Mutating an antibody against a copper chaperone

The target was a copper chaperone from Lactobacillales, or possibly one domain of it: MKKTYQIEGMKCEGCAKTVQETLAQVVGVTEVTVDLNEKTATVTGDATGQALTAALKDTPYRLLSI

The starting antibody Fv, numbered sequentially along each chain, was: VH: QVQLVQSGAEVKKPGSSVKVSCKASGGSITSFPISWVRQAPGQGLEWMGWISPFLGNTNYAQKFQGRVIITADESSNTAYMELNSLKSEDTAVYYCAKRGRYQIGKFTTSPIYAFDIWGQGTMVTVSS VL: DIVLTQTPLSLPVSLGDQASISCRSSQSLVDSDGITLLHWYLQKPGQSPKLLIYKTSDRFSGVPDRFSGSGSGTDFTLKISRVEAEDLGVYFCSQGTQSYRATFGAGTKLELK

This is the structural model for those sequences.
């Protein structure tokens, strides 16, 4: 499955890298693509939006459902 | 270019514990999960468990549940595997390893799914 | 739990021979995205395992094209078209998914007869 999420708080390339690396560690995630201009992350695999949200809980970034 | 360097060989008595270290260089351990795999002399490879250092999640093979503790210390960039209640059958080389990911352009990371980087191995001998 | 069964356990060869190693899985290794997650490693004496083939047929960086992997679902093959001395050692098949678990076959020792 492939889903795109809006990411609040992601403003720079360092932010994008942190989001990418954090989401890539979630069980069930395969490919992660971050679009800094659109403020999105596109995730493939079996991870739920809830698991991805939990992974970002200790970061300044928030995953928003679209 | 991530490298994983492990602590030196150890000789242990039955019933004791061992803690093997795995220091990362060329990258932060918070950027990738670390797995531990062992190999008894003349035998095959046996997966023991995994830690995601940033997320703090661990998962252990059922055979080792209750005896293995995998931890990580971000400040020293080091993962650890502790095996308790050692028996002679725990005599093995212990490896840390990471699964590969590759970068496509600036913002896409994709998995290799396989272990691309292995530590050099740590021999643990359990004898009376 | 997934069981990987390798055959043969020992494969004596002469240099220049073609070698073929089989790995059978107790369950399908195709993930939800249609990707088949069977990998091959070579362990030379005194060394850590090294990745040869991932995702059934993709050669890892620096691996010579005399190595090829194939298979589907549960039945997988590693072929070496012309064995060289540097190819001797123990070959392991392994399954690994986007989950954090892994299992390994028992190994096939490629050795000179």
């Amino acid at each position: 499955m492939k889903k795109t999420y809006q990411i609040e708080g992601m403003k720079c390339e360092g932010c994008a890298k942190t989001v990418q690396e954090t989401l890539a560690q979630v069980v069930g995630v395969t490919e992660v693509t971050v679009d800094l201009n659109e403020k999105t992350a596109t995730v493939t695999g079996d991870a739920t939006g809830q698991a991805l949200t939990a992974a970002l809980k200790d970061t300044p970034y928030r995953l928003l459902s679209i | 270019q991530v490298q994983l360097v492990q602590s030196g060989a150890e000789v242990k008595k039955p019933g004791s514990s061992v803690k093997v270290s795995c220091k990362a260089s060329g990258g932060s351990i918070t950027s990738f999960p670390i797995s531990w795999v062992r190999q008894a002399p003349g035998q095959g490879l046996e997966w023991m468990g995994w830690i995601s250092p940033f997320l703090g999640n661990t998962n252990y093979a059922q055979k080792f549940q209750g005896r293995v503790i995998i931890t990580a210390d971000e400040s020293s960039n080091t993962a650890y595997m502790e095996l308790n209640s050692l028996k002679s059958e725990d005599t093995a080389v212990y490896y840390c390893a990471k699964r590969g990911r590759y970068q496509i352009g600036k913002f896409t990371t994709s998995p290799i799914y396989a272990f691309d980087i292995w530590g050099q191995g740590t021999m643990v001998t359990v004898s009376s | 739990d997934i069981v990987l069964t390798q055959t043969p356990l020992s494969l004596p060869v002469s240099l220049g021979d073609q070698a073929s190693i089989s790995c059978r899985s107790s369950q399908s290794l195709v993930d939800s995205d249609g990707i088949t997650l069977l990998h091959w490693y070579l362990q030379k004496p005194g060394q850590s395992p090294k990745l040869l083939i991932y995702k059934t047929s993709d050669r890892f960086s620096g691996v010579p094209d005399r190595f090829s992997g194939s298979g589907s679902g549960t039945d997988f093959t590693l072929k070496i078209s012309r064995v060289e001395a540097e190819d001797l050692g123990v070959y392991f098949c392994s399954q690994g998914t986007q989950s954090y678990r892994a299992t390994f076959g028992a190994g096939t020792k490629l050795e000179l007869k």

All structures and binding effects described here were computed rather than measured.

The first mutant was heavy T30Y+S52H+F107Y. Heavy T30 (CDR-H1) and S52 (CDR-H2) had hydrogen-bonded to target Q25, the former through its backbone. Heavy F107 (CDR-H3) had rested against target E13, A16 and V34, with backbone bonds to Q20 and V34. This mutant was expected to bind less avidly than the starting design. It had no reliable modelled pose, and no one mutation could be blamed.

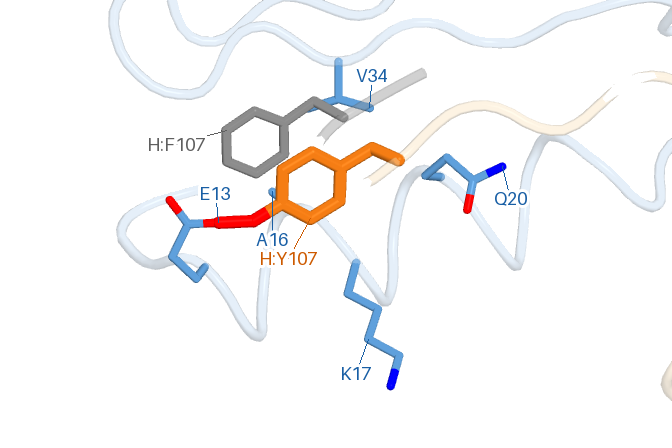
Heavy F107Y is shown near target E13, A16, K17, Q20 and V34, with the old side chain gray, the new one orange and target residues blue. Each close-up shows one of several predicted models, with close polar atoms joined by dashes; a bond that most other predictions lack is treated as absent in the text.

Heavy F107G removed the ring that had lain between target helix residues E13 and A16 and strand residue V34. The mutant was predicted to underperform the starting design. Its placement became uncertain, probably because glycine offers no side chain for packing and loosens the loop.

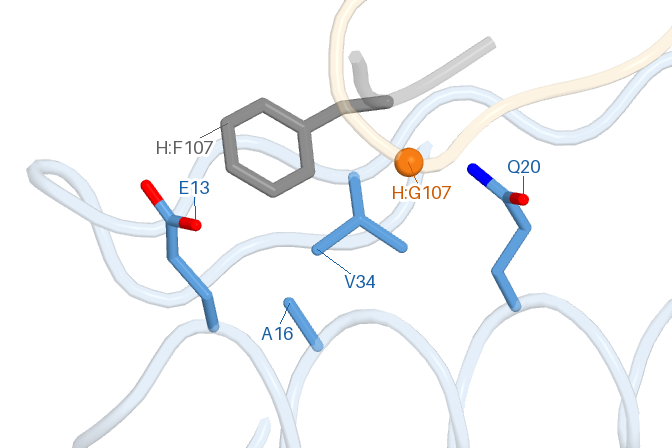
Heavy F107G, laid onto the earlier pose, is shown with target E13, A16, Q20 and V34.

Heavy T109D changed a CDR-H3 residue that had touched target Q20 and paired backbones with V32. Predicted binding fell, and no dependable pose emerged. A negative charge may be costly to bury against this strand.

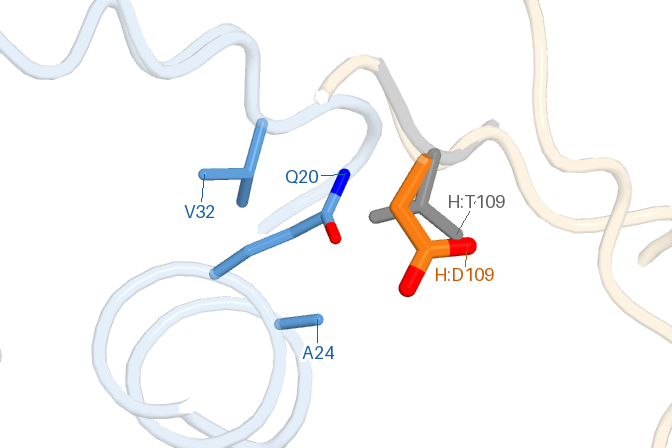
Heavy T109D is shown with target Q20, A24 and V32.

Heavy P53N replaced a CDR-H2 proline that only grazed target Q25. The mutant was the weaker predicted binder, with an unresolved pose. So faint a contact could not explain this, though proline may have held the loop in shape.

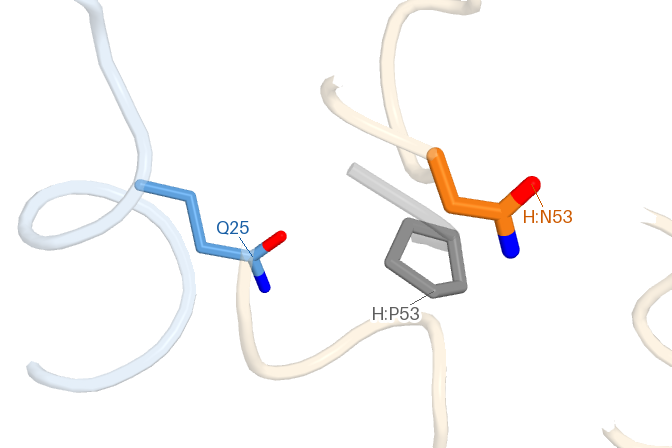
Heavy P53N is shown beside target Q25.

Next came heavy K106H, where the CDR-H3 lysine had formed a salt bridge with target E13. The result was a looser predicted binder than the starting design, and it could not be placed with confidence. Histidine, shorter and mostly neutral, was probably a poor partner for the glutamate.

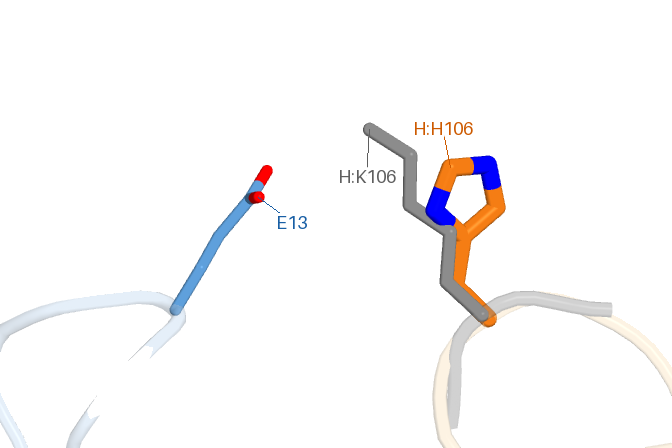
Heavy K106H is shown beside target E13.

Heavy P111L altered a CDR-H3 proline that had leaned on target T30. This mutant was expected to bind far more avidly and became the best design so far. Leucine kept the packing and added a backbone hydrogen bond with target T30. Proline lacks an amide hydrogen, so replacing it probably extended the loop's pairing with the target strand. Nearby, heavy K106 and T108 took over from F107 in making backbone bonds to target Q20, heavy F107 reached target L36, and heavy R101 lost its hold on target A24 and T30.

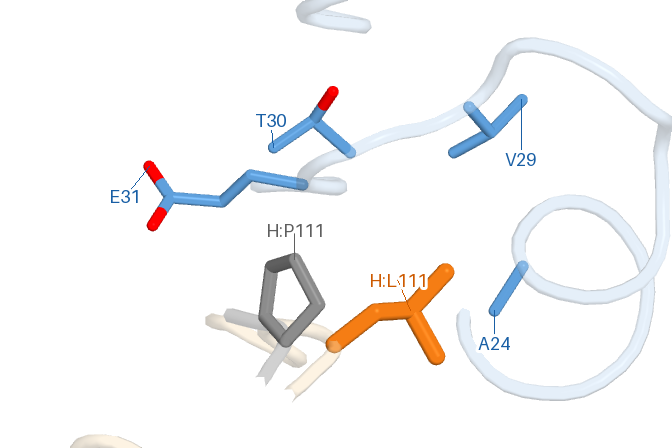
Heavy P111L is shown with target A24, V29, T30 and E31.

Heavy K106F+Y113L and light S32K were then added together. Heavy K106 had engaged target E13 and Q20, heavy Y113 (CDR-H3) had bonded to the backbone of target V29 and T30, and light S32 (CDR-L1) to target D46. The mutant roughly matched the best design so far in predicted binding and was not kept. Phenylalanine still lay against target E13, leucine only brushed T30, and lysine found no steady partner. The lost polar contacts were apparently dispensable in this combination.

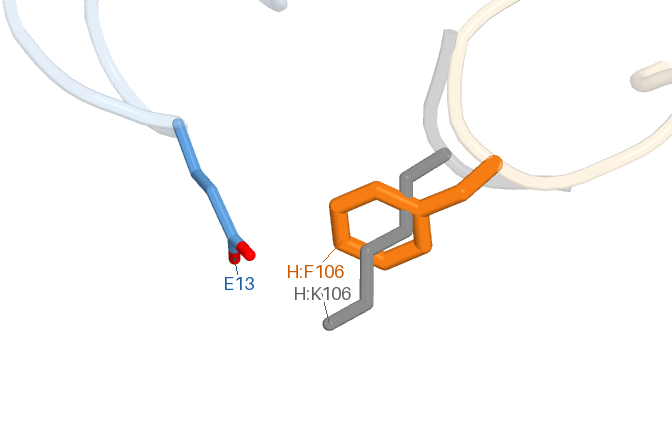
Heavy K106F is shown beside target E13.

Heavy S52L+R101H+K106D changed the serine bonded to target Q25, a CDR-H3 arginine skimming target E21 and A24, and the lysine paired with target E13. Predicted binding dropped sharply, leaving no trustworthy pose. Aspartate may have repelled target E13 and leucine may have crowded Q25, but these effects were not separated.

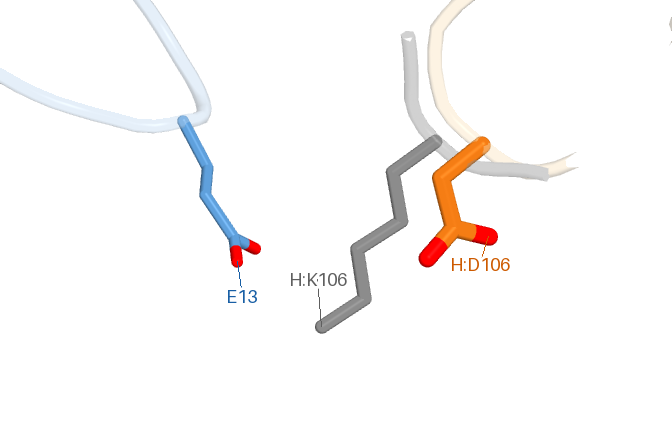
Heavy K106D is shown beside target E13.

Another mutant combined heavy L55F+S110R with light S99Y. Heavy L55 (CDR-H2) had nestled against target Q25, V26 and A55, heavy S110 (CDR-H3) had bonded to target E31, and light S99 (CDR-L3) had just reached target V27. It was computed to be weaker than the best design so far. Yet phenylalanine kept the leucine's partners, arginine formed a salt bridge with target E31, and tyrosine packed against V27. The contacts did not explain the loss.

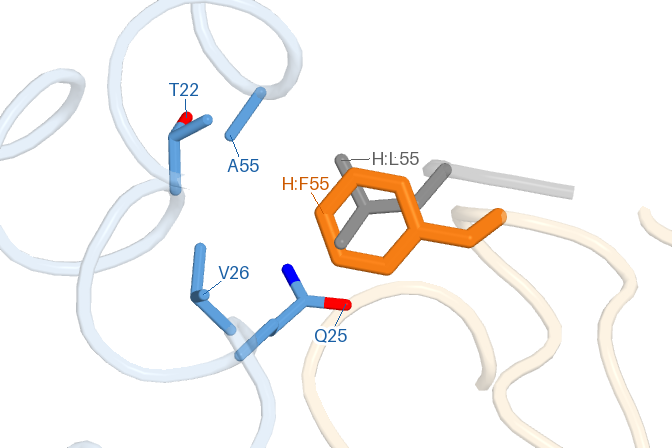
Heavy L55F is shown with target T22, Q25, V26 and A55.

In heavy S31G+L55I+L111M, the CDR-H1 serine had grazed target E21 and Q25, L55 had touched target Q25, V26 and A55, and L111 had paired with target T30. The result was a looser predicted binder. Methionine preserved the pairing and glycine still skimmed target Q25, but isoleucine lost V26. Heavy F107 also lost target L36, and heavy T109 a backbone bond to target Q20. Isoleucine's earlier branch may have fitted less well, though it was not tested alone.

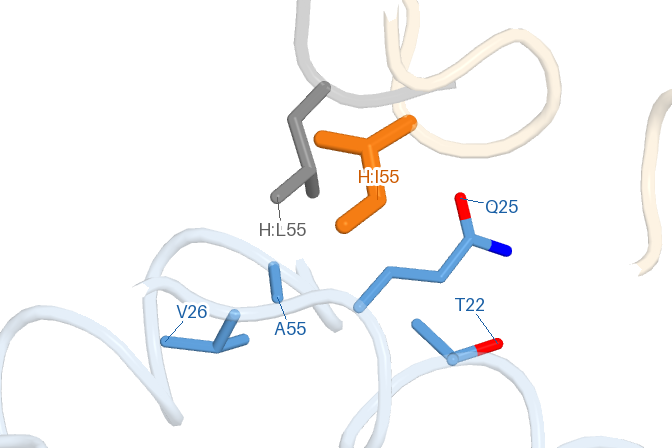
Heavy L55I is shown with target T22, Q25, V26 and A55.

Heavy F32Y+F107I came with light S32R. Heavy F32 (CDR-H1) had brushed target Q25, heavy F107 had covered target E13, A16 and L36, and light S32 had bonded to target D46. This mutant was expected to bind far less avidly, and its pose was uncertain. Loss of the flat ring at heavy 107 was one plausible contributor.

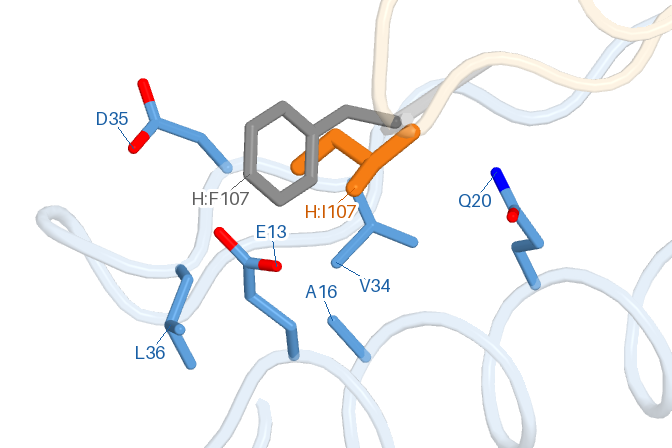
Heavy F107I is shown with target E13, A16, Q20, V34, D35 and L36.

Heavy F107G was tried again, now on the design carrying heavy P111L, where the ring touched target E13, A16 and L36. It was predicted to fall far short of the best design so far. Again no reliable pose formed, suggesting that the added strand pairing could not substitute for this anchor.

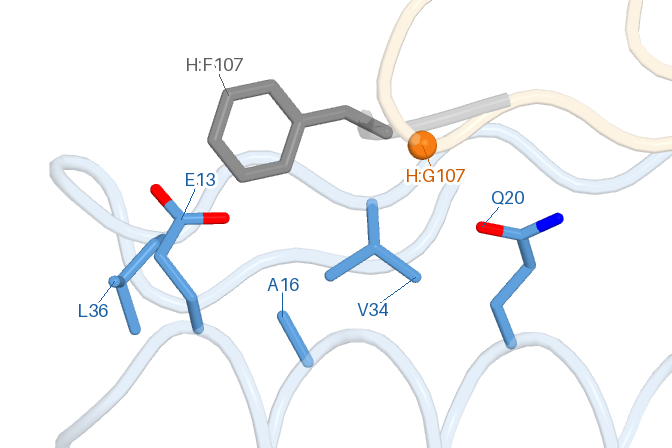
Heavy F107G is shown with target E13, A16, Q20, V34 and L36.

Heavy T109Q replaced a threonine that now bonded to target Q20 through both side chain and backbone, and paired with V32. Predicted binding was about unchanged, so the mutation was set aside. Glutamine kept both backbone bonds and packed against target Q20, while neighbouring contacts shifted. The threonine hydroxyl therefore seemed unnecessary.

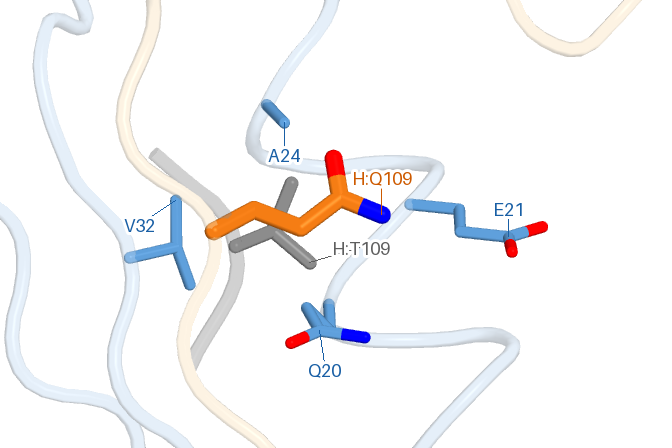
Heavy T109Q is shown with target Q20, E21, A24 and V32.

Heavy S52H, made alone, replaced the serine bonded to target Q25. It was by far the weaker predicted binder, with no settled pose. A ring probably could not fit where the small hydroxyl had met the target helix.

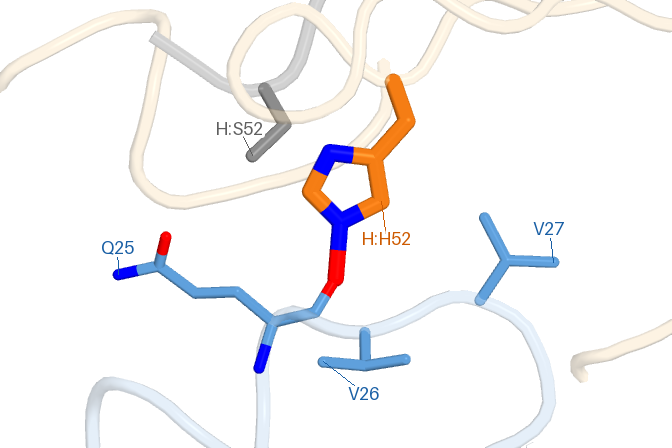
Heavy S52H is shown with target Q25, V26 and V27.

Heavy S31Y+Y113V was joined by light Q98H. Heavy S31 had grazed target E21 and Q25, heavy Y113 had bonded to target V29 and T30, and light Q98 (CDR-L3) had paired backbones with target G28. The result was a much looser predicted binder. The new tyrosine engaged target Q25, histidine kept G28 and reached D46, and valine touched T30 without hydrogen bonds. The mutant containing heavy Y113L had lost those bonds harmlessly, so the cause remained unclear.

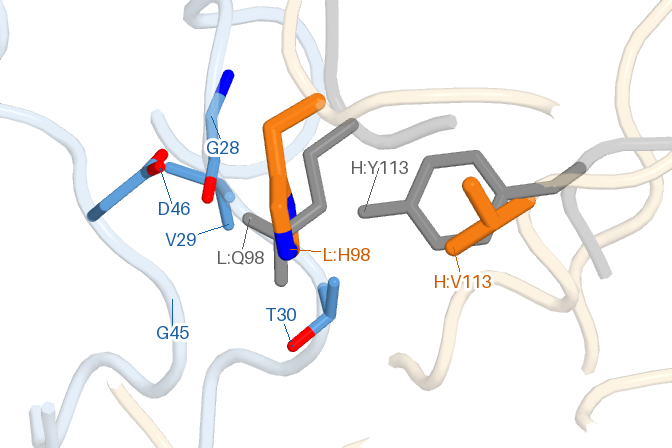
Light Q98H and heavy Y113V are shown with target G28, V29, T30, G45 and D46.

Heavy F54Y+S110N was combined with light Y100P. Heavy F54 (CDR-H2) had rested on target T22 and T59, heavy S110 had bonded to target E31, and light Y100 (CDR-L3) had touched target V27 and bonded to the A24 backbone. This mutant was expected to bind far less avidly and lacked a credible pose. Proline could have removed those contacts and bent the loop, but the heavy mutations may also have mattered.

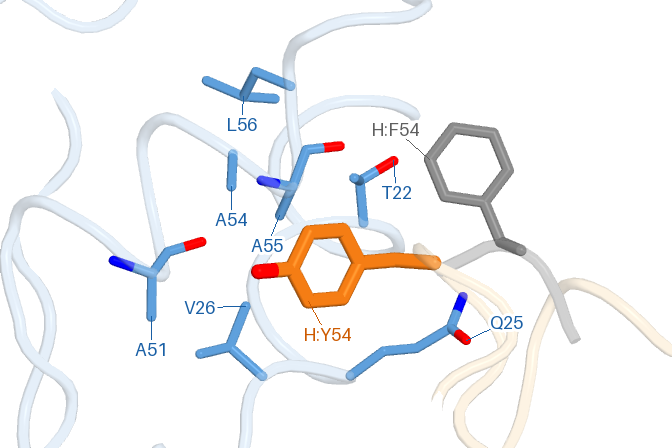
Heavy F54Y, laid onto the earlier pose, is shown near target T22, Q25, V26, A55 and L56.

Heavy S52D put a charge on the residue bonded to target Q25. It was predicted to underperform the best design so far by a wide margin, with no firm pose. Together with the histidine result, this suggested a snug site suited to a small, neutral side chain.

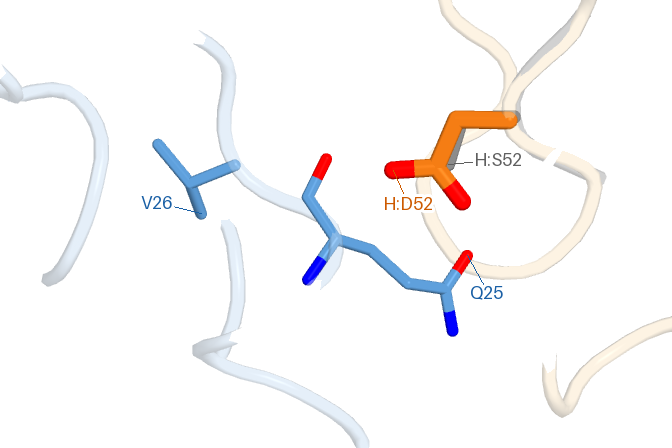
Heavy S52D, laid onto the earlier pose, is shown with target Q25 and V26.

Heavy F54L+T109V was made with light D33S. Heavy F54 had rested on target T22 and T59, heavy T109 had bonded to target Q20 and V32, and light D33 (CDR-L1) to the backbone of target M1. Predicted binding improved greatly, and all three mutations were kept. Leucine touched target T22 and Q25, valine packed against Q20 while still pairing with V32, and serine retained the M1 bond. Heavy P33 and T108 gained packing on target Q25 and T33 respectively, heavy F107 exchanged target L36 for V34, and heavy K106 and S110 lost hydrogen bonds to target Q20 and E31. Closer nonpolar packing may have helped, but no mutation could be credited alone.

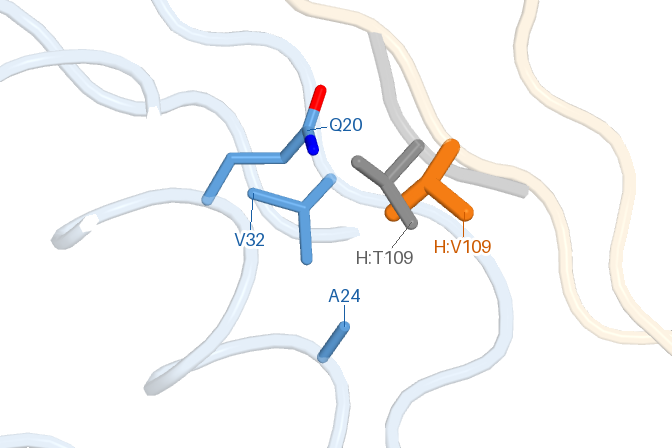
Heavy T109V is shown with target Q20, A24 and V32.

The best design overall carried heavy F54L+T109V+P111L and light D33S. It had a confidently modelled interface and was predicted to bind far better than the start: VH: QVQLVQSGAEVKKPGSSVKVSCKASGGSITSFPISWVRQAPGQGLEWMGWISPLLGNTNYAQKFQGRVIITADESSNTAYMELNSLKSEDTAVYYCAKRGRYQIGKFTVSLIYAFDIWGQGTMVTVSS VL: DIVLTQTPLSLPVSLGDQASISCRSSQSLVDSSGITLLHWYLQKPGQSPKLLIYKTSDRFSGVPDRFSGSGSGTDFTLKISRVEAEDLGVYFCSQGTQSYRATFGAGTKLELK

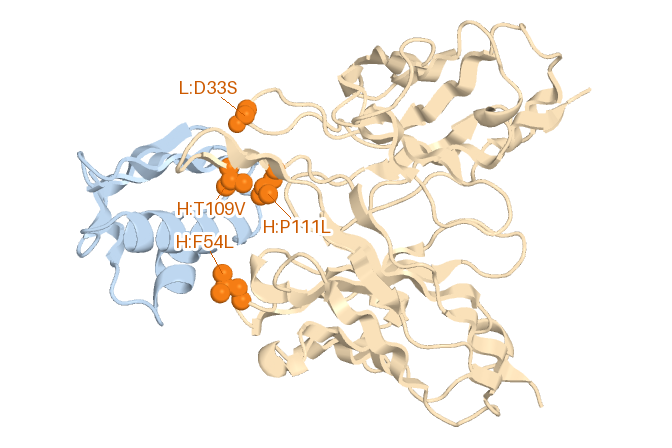
The final complex is shown with the target pale blue, the binder pale orange and the mutated side chains as orange spheres.

The predictions favored a CDR-H3 running along the target strand, with heavy 107, 109 and 111 pairing backbones with target V34, V32 and T30. That meant phenylalanine at heavy 107, an uncharged residue such as valine at 109, and leucine rather than proline at 111. Around target Q25, they favored serine at heavy 52, proline at 53, and leucine at 55 and possibly 54. Light Q98 and Y100 covered target G28 and V27, while lysine at heavy 106 suited target E13 without appearing essential. The clearest things to avoid were glycine at heavy 107, bulk or charge at 52, histidine at 106 and aspartate at 109.